# A nanobody interface on aspartate 1-decarboxylase

Aspartate 1-decarboxylase is the bacterial enzyme that converts aspartate to β-alanine. The site examined here was a largely polar surface of strands and loops, with charged side chains set among glycines and a few hydrophobic residues.

Target sequence: MQRIMLRAKLHRVTVTQADLNYEGSCGIDQDLLDAADMKEFEKIELYNVNNGERFSTYIIKGERGSGEISLNGAAARRAHLGDQLIICTYAPMSDEEIAAYKPKVILVNEKNGIKEIKKF

Starting nanobody sequence: QVQLQESGGGLVQPGGSLRLSCAASGFTLSRYFMSWVRQAPGEGREWVSDISGGGMLTYYADSVKGRFTIARDNVKNTLYLLMDSLKSDDTAVYYCAREYVRKDDENVYEYWGQGTQVTVSS

In silico complex, binder last:
């Protein structure tokens, strides 16, 4: 039996760009992706702290060191520039994987620079 | 191949205005946090202003709030600093810089321009 477990979280990242005219996806600075072990095209769940919207999309690589958190296409309707998001990814895990597993939580500054990587 | 070239500096009277430009090449300006930083003679570098890649998140040092405006033009790949109500204390070399966003709260600048001189004198 597998349980769907939180694998990684980007905690309270700031939306730096929102563009209704591009393909619907979420661009994420590659430094954040590396820290959270997230991959381009991986599905993410996004929770907007400012307005309560919850939605899902997929990752596109952002420029490394840019601080980018961009929402494109229809996803741009779910947030304004400057809103804070919680971005989560989940994975199915067996009991053996759960026993050895610790989720990663990435805390950031106001420009989406990594402040801390929490491991439980 | 990343290059930043400032222009628009000069001599101006107190209370006057200037617009600085920073032409960027070798990268897409709109993807990065960009900054203006100044250095007065015999002093260290002082952060002036930041702008997000989207252009809507702007930040200013207390010393320039209400007088300076940071902006960008995506078509021309150019960063601007509009300076109004200039004071003698604003005399400095002004640099544009591309930020590398790091884990601490200190500004880290990966690339710099050559600077443009602003002189405010009576």
């Amino acid at each position: 039996m597998q349980r769907i477990m939180l694998r990684a979280k980007l905690h309270r990242v700031t939306v730096t760009q929102a563009d209704l005219n591009y393909e619907g996806s979420c661009g994420i600075d590659q430094d954040l992706l590396d820290a959270a072990d997230m991959k381009e095209f991986e599905k993410i769940e996004l929770y907007n702290v400012n307005n309560g919207e919850r939605f899902s999309t997929y990752i596109i690589k952002g420029e490394r060191g840019s601080g980018e958190i961009s929402l494109n296409g229809a996803a741009a309707r779910r947030a304004h520039l400057g809103d804070q998001l919680i971005i989560c990814t989940y994975a199915p895990m067996s009991d053996e994987e759960i026993a050895a597993y610790k989720p990663k939580v990435i805390l950031v500054n106001e420009k989406n620079g990594i402040k801390e990587i929490k491991k439980f | 191949q990343v290059q930043l070239q400032e222009s628009g500096g000069g001599l101006v009277q107190p209370g006057g205005s200037l617009r600085l430009s920073c032409a960027a090449s070798g990268f897409t300006l709109s993807r990065y946090f960009m900054s203006w930083v100044r250095q007065a003679p015999g002093e260290g570098r002082e952060w002036v202003s930041d702008i997000s890649g989207g252009g809507m998140l702007t930040y200013y040092a207390d010393s320039v709030k209400g007088r300076f405006t940071i902006a960008r033009d995506n078509v021309k790949n150019t960063l601007y600093l509009l300076m109004d109500s200039l004071k003698s204390d604003d005399t400095a070399v002004y640099y544009c810089a591309r930020e590398y966003v790091r884990k601490d709260d200190e500004n880290v600048y990966e690339y710099w321009g050559q600077g443009t001189q602003v002189t405010v004198s009576s």

Residues were numbered sequentially along each chain, not by an antibody scheme. All structures and outcomes were computed predictions, and none came from an experiment. Each mutant was made from, and compared with, the best design so far, called the parent.

## The CDR3 backbone and its flanking contacts

The mutant Y32S+K103W had weaker predicted binding than the starting nanobody. In the parent, Y32 of CDR1 hydrogen-bonded to target E63 and lay against E63 and S66, while K103 of CDR3 paired its backbone with target I114. The mutant could not be placed reliably, and the cost could not be assigned to either substitution.

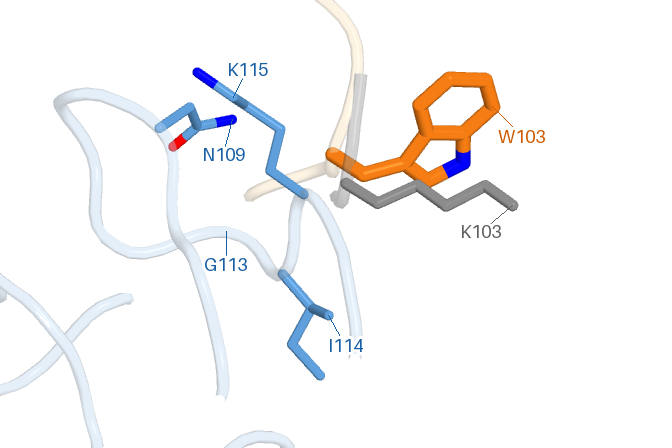
K103W near target N109, G113, I114 and K115, with the old side chain gray, the new one orange and target residues blue. Only one of the repeated predictions is pictured each time, with dashes for its possible hydrogen bonds; the text goes by what most predictions agree on, which may be fewer bonds.

M56W+V101E weakened predicted binding greatly. The parent's M56, in CDR2, rested on target L81, and its V101, in CDR3, made a backbone hydrogen bond to target G65 while touching G67 and K111. No dependable pose emerged. Burying a carboxylate against that glycine-rich loop may have been costly, although the tryptophan could also have contributed.

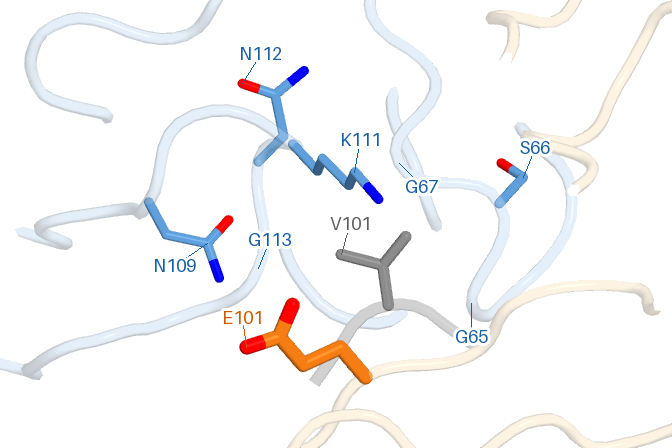
V101E, laid onto the parent's pose, near target G65, S66, G67 and K111.

With D50E+K103Y, modelled binding was weaker. The parent's D50, in CDR2, formed a salt bridge with target K111. Glutamate preserved the charge but lengthened its reach, while tyrosine replaced the flexible lysine beside target I114. The complex was too uncertain to show which mattered.

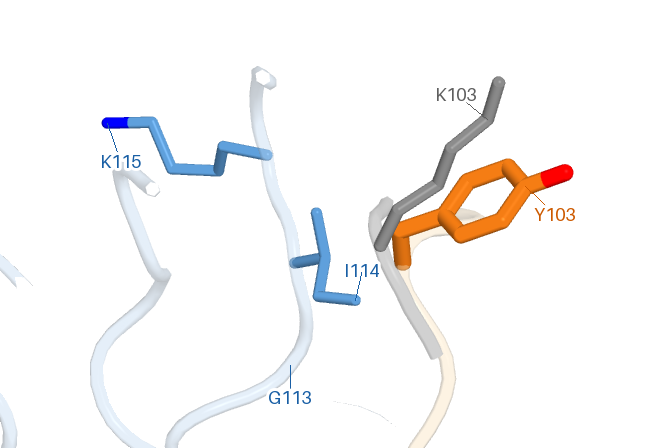
K103Y beside target G113, I114 and K115.

V101T alone made predicted binding far weaker. Threonine nearly matches valine in shape but exchanges a methyl group for a hydroxyl. Although the new contacts could not be trusted, the result suggested that the space beside target G67 and K111 suited a nonpolar group.

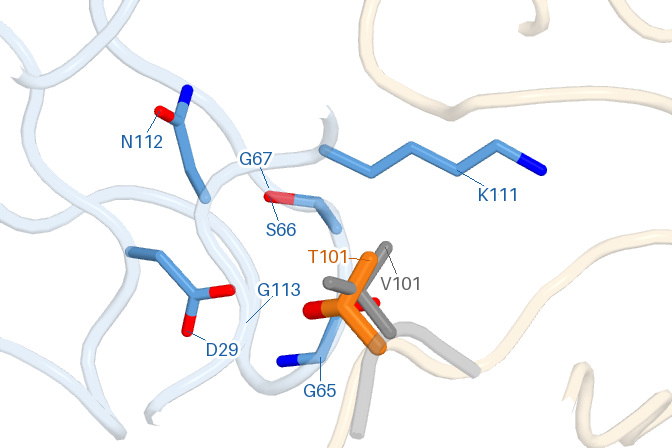
V101T among target D29, G65, S66, G67 and K111.

Y32F+F33R also lowered predicted affinity. The first substitution removed the hydroxyl available to target E63. The second replaced a CDR1 ring lying on target T16 and K111 with a positive charge, which that lysine might repel. Without a reliable pose, either explanation remained possible.

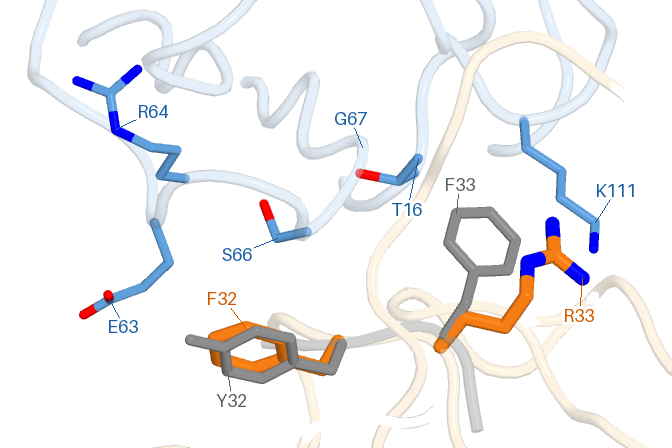
Y32F+F33R with target T16, E63, S66 and K111.

Taken by itself, K103Y gave weaker predicted binding, so the starting nanobody remained the parent. No trustworthy model showed what became of the backbone pairing with target I114. Because tyrosine was unfavorable alone, the earlier D50E+K103Y result said little about glutamate at binder position 50.

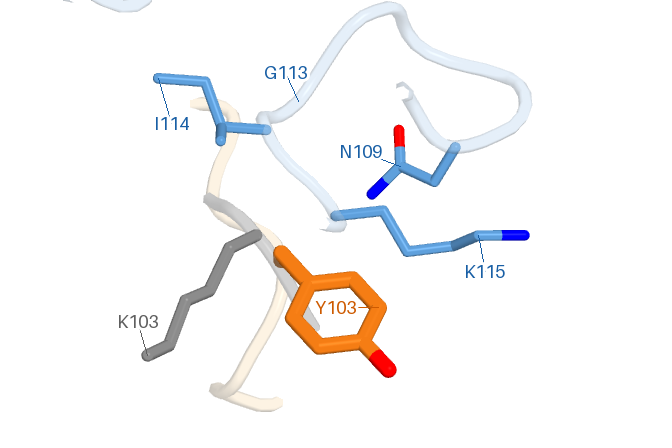
K103Y near target N109, G113, I114 and K115.

## Around target T16, E63 and I114

S52H strengthened predicted binding and was carried forward. The CDR2 serine had only grazed target T16, whereas histidine lay against it and hydrogen-bonded to the backbone of target S66. The larger polar ring plausibly spanned a gap that serine could not. Neighbors shifted too: binder L57 moved from target G82 to T14 and T16, and binder Y59 reached target E110, while binder F33 left target T16 and binder M56 left target L81.

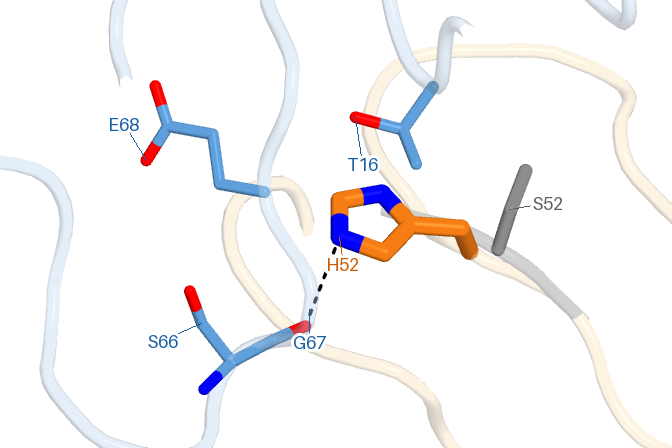
S52H with target T16, S66, G67 and E68.

R31K+K103W was predicted to bind more strongly and became the parent. In CDR1, lysine gave up the arginine's salt bridge to target E68. In CDR3, tryptophan retained contact with target I114 and extended to I117, while binder V101 lost its packing against target G65. Covering isoleucines with a broad ring was a plausible benefit, but neither substitution was isolated. Aromatic residues at 103 had fared poorly before S52H, so any benefit probably depended on the ring and its context.

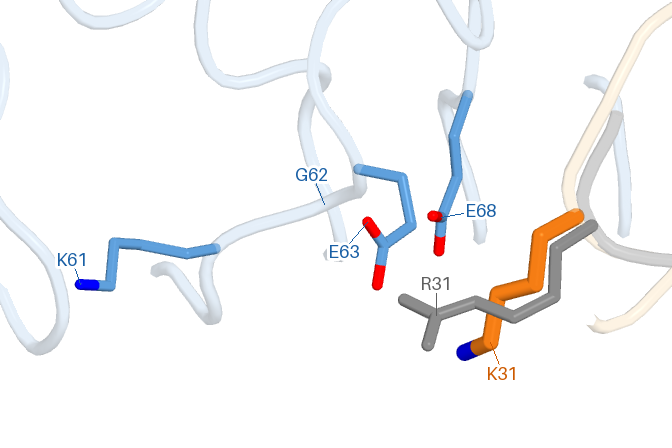
R31K near target K61, G62, E63 and E68.

Y32W+D104T left predicted binding about the same and was not retained. Tryptophan lost the hydrogen bond to target E63 but touched G65 as well as E63 and S66. In CDR3, threonine lost the aspartate residue's backbone-mediated hydrogen bonds with target N109 and I114. The effects may have been small or may have cancelled.

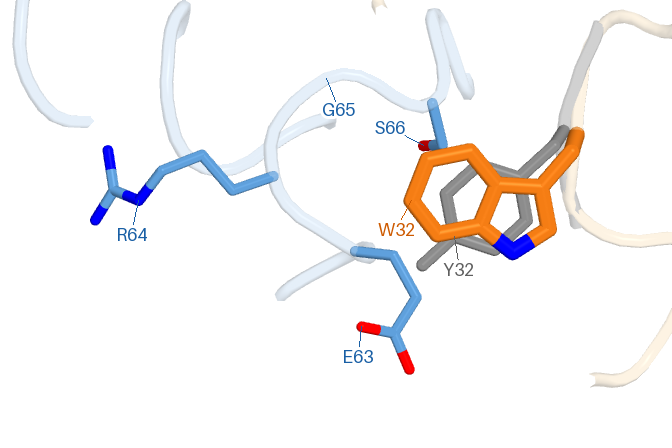
Y32W beside target E63, R64, G65 and S66.

Predicted binding was far stronger for M56G+D104A, which became the parent. Binder residue 56 was marginal both before and after, with only glancing contact near target L81. Alanine at 104 kept the backbone pairing with target I114, exchanged the hydrogen bond to N109 for packing, and also met K115. A small nonpolar group may have settled against this strand more easily than aspartate or threonine. Glycine may equally have eased the CDR2 turn, and the two effects were not separated.

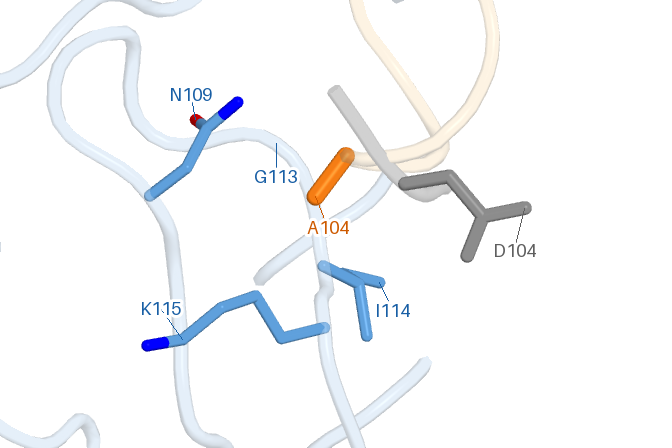
D104A against target N109, G113, I114 and K115.

## The target's E63 loop and K111

Y32I made no appreciable difference to predicted affinity, and the parent was kept. Tyrosine had lain against target E63 and S66, whereas isoleucine touched only S66. Binder K31 also lost contact with target E63, and binder F33 with target G67. An aromatic ring at 32 therefore seemed dispensable in this parent.

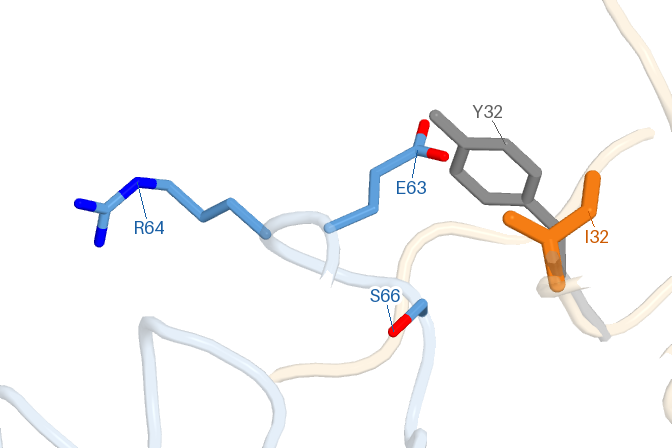
Y32I near target E63, R64 and S66.

E99Y+Y100E, in CDR3, weakened computed binding. Tyrosine at 99 touched target K111 but could not replace the salt bridge. Glutamate at 100 lost the tyrosine's hydrogen bond to target D31 and its packing along R64 and G65. Nearby contacts were both gained and lost. The exchange preserved net charge, suggesting that the placement of acid and ring was what mattered.

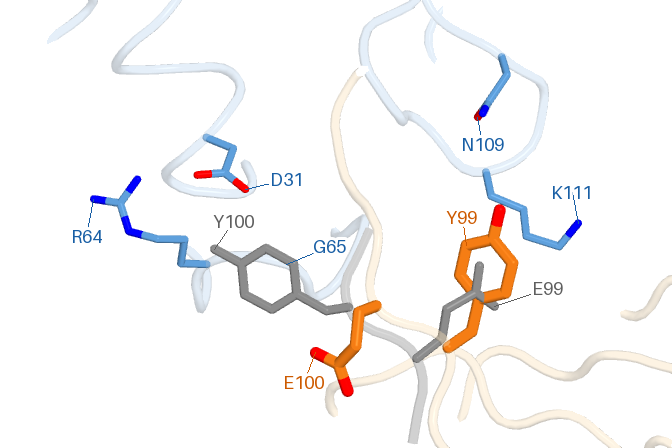
E99Y+Y100E with target D31, R64, G65, N109 and K111.

For D50S+G56D, predicted binding was again weaker than the parent's. Serine reduced the salt bridge with target K111 to a neutral hydrogen bond, and aspartate at 56 scarcely reached target L81. Added packing by binder L57 and E99 apparently did not compensate. The lost charge pair was a likely cause, though giving up glycine's flexibility could also have counted.

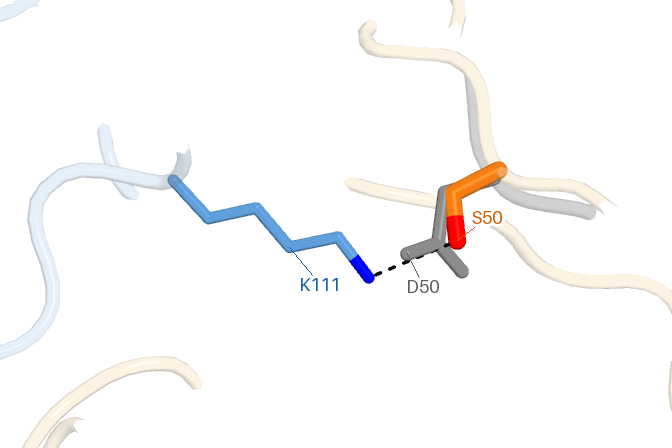
D50S beside target K111.

Y32F+R102P produced a large fall in predicted affinity. Phenylalanine preserved the contacts with target E63 and S66. Proline, in CDR3, lost the arginine's packing against target D31 and its backbone hydrogen bond with I114, although binder V101 and N107 gained contacts with target K111. Proline lacks an amide hydrogen and restricts the backbone, making it the likelier cause, particularly as position 32 had tolerated isoleucine.

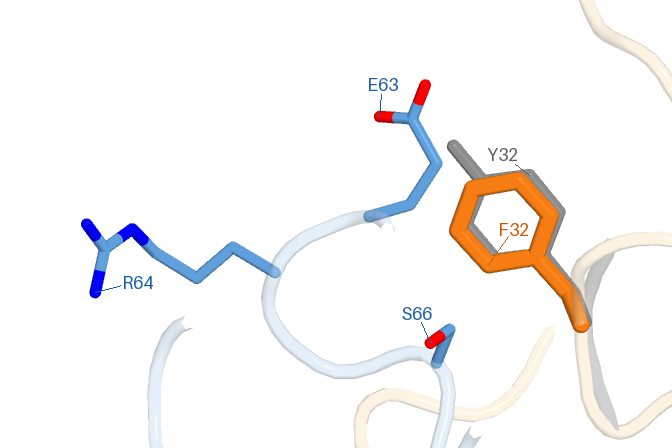
Y32F near target E63, R64 and S66.

Modelled binding was far weaker with Y32N+E99Y. Asparagine hardly reached target E63 and S66, and binder K31 also slipped off E63. Tyrosine at 99 lost the salt bridge to target K111 and merely brushed G65, while binder V101 gained contact with target S66. Both mutants containing E99Y had lost ground, consistent with a need for the acid, although that substitution was never tested alone.

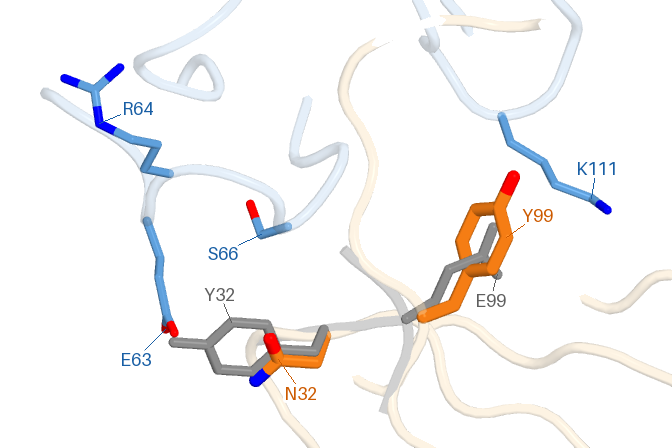
Y32N+E99Y with target E63, R64, S66 and K111.

## The interface as a whole

The best design carried R31K+S52H+M56G+K103W+D104A. Its predicted binding was far stronger than that of the starting nanobody, and its interface was modelled with confidence.

Final nanobody sequence: QVQLQESGGGLVQPGGSLRLSCAASGFTLSKYFMSWVRQAPGEGREWVSDIHGGGGLTYYADSVKGRFTIARDNVKNTLYLLMDSLKSDDTAVYYCAREYVRWADENVYEYWGQGTQVTVSS

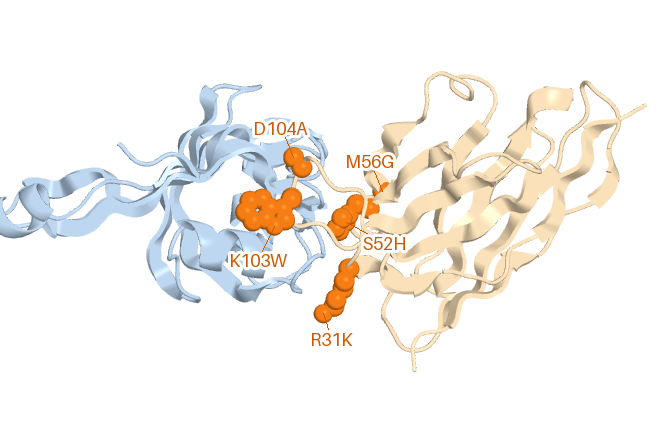
The final complex, with the target pale blue, the binder pale orange and side chains that differ from the start as orange spheres.

The predictions favored a CDR3 that paired backbone with backbone, through binder V101 at target G65 and binder R102 and A104 at target I114. Nonpolar valine at 101 was the clearest side-chain preference. Tyrosine at 100 supplied a ring for target R64 and G65 and a hydrogen bond to D31. Tryptophan at 103 and a small alanine at 104 suited the strand around target I114, though each arrived with a partner substitution, lysine at 31 and glycine at 56 respectively.

Elsewhere, the models favored histidine at binder position 52, spanning target T16 and S66, and acids at 50 and 99 for target K111, with the binder's F33 and Y59 rings alongside. Position 32 was more permissive, accepting isoleucine in place of tyrosine. The predictions argued most directly against a polar residue at 101 and, in the starting context, tyrosine at 103. On the less direct evidence of paired substitutions, they also discouraged proline at 102, arginine at 33, glutamate at 100, and removal of either acid facing target K111.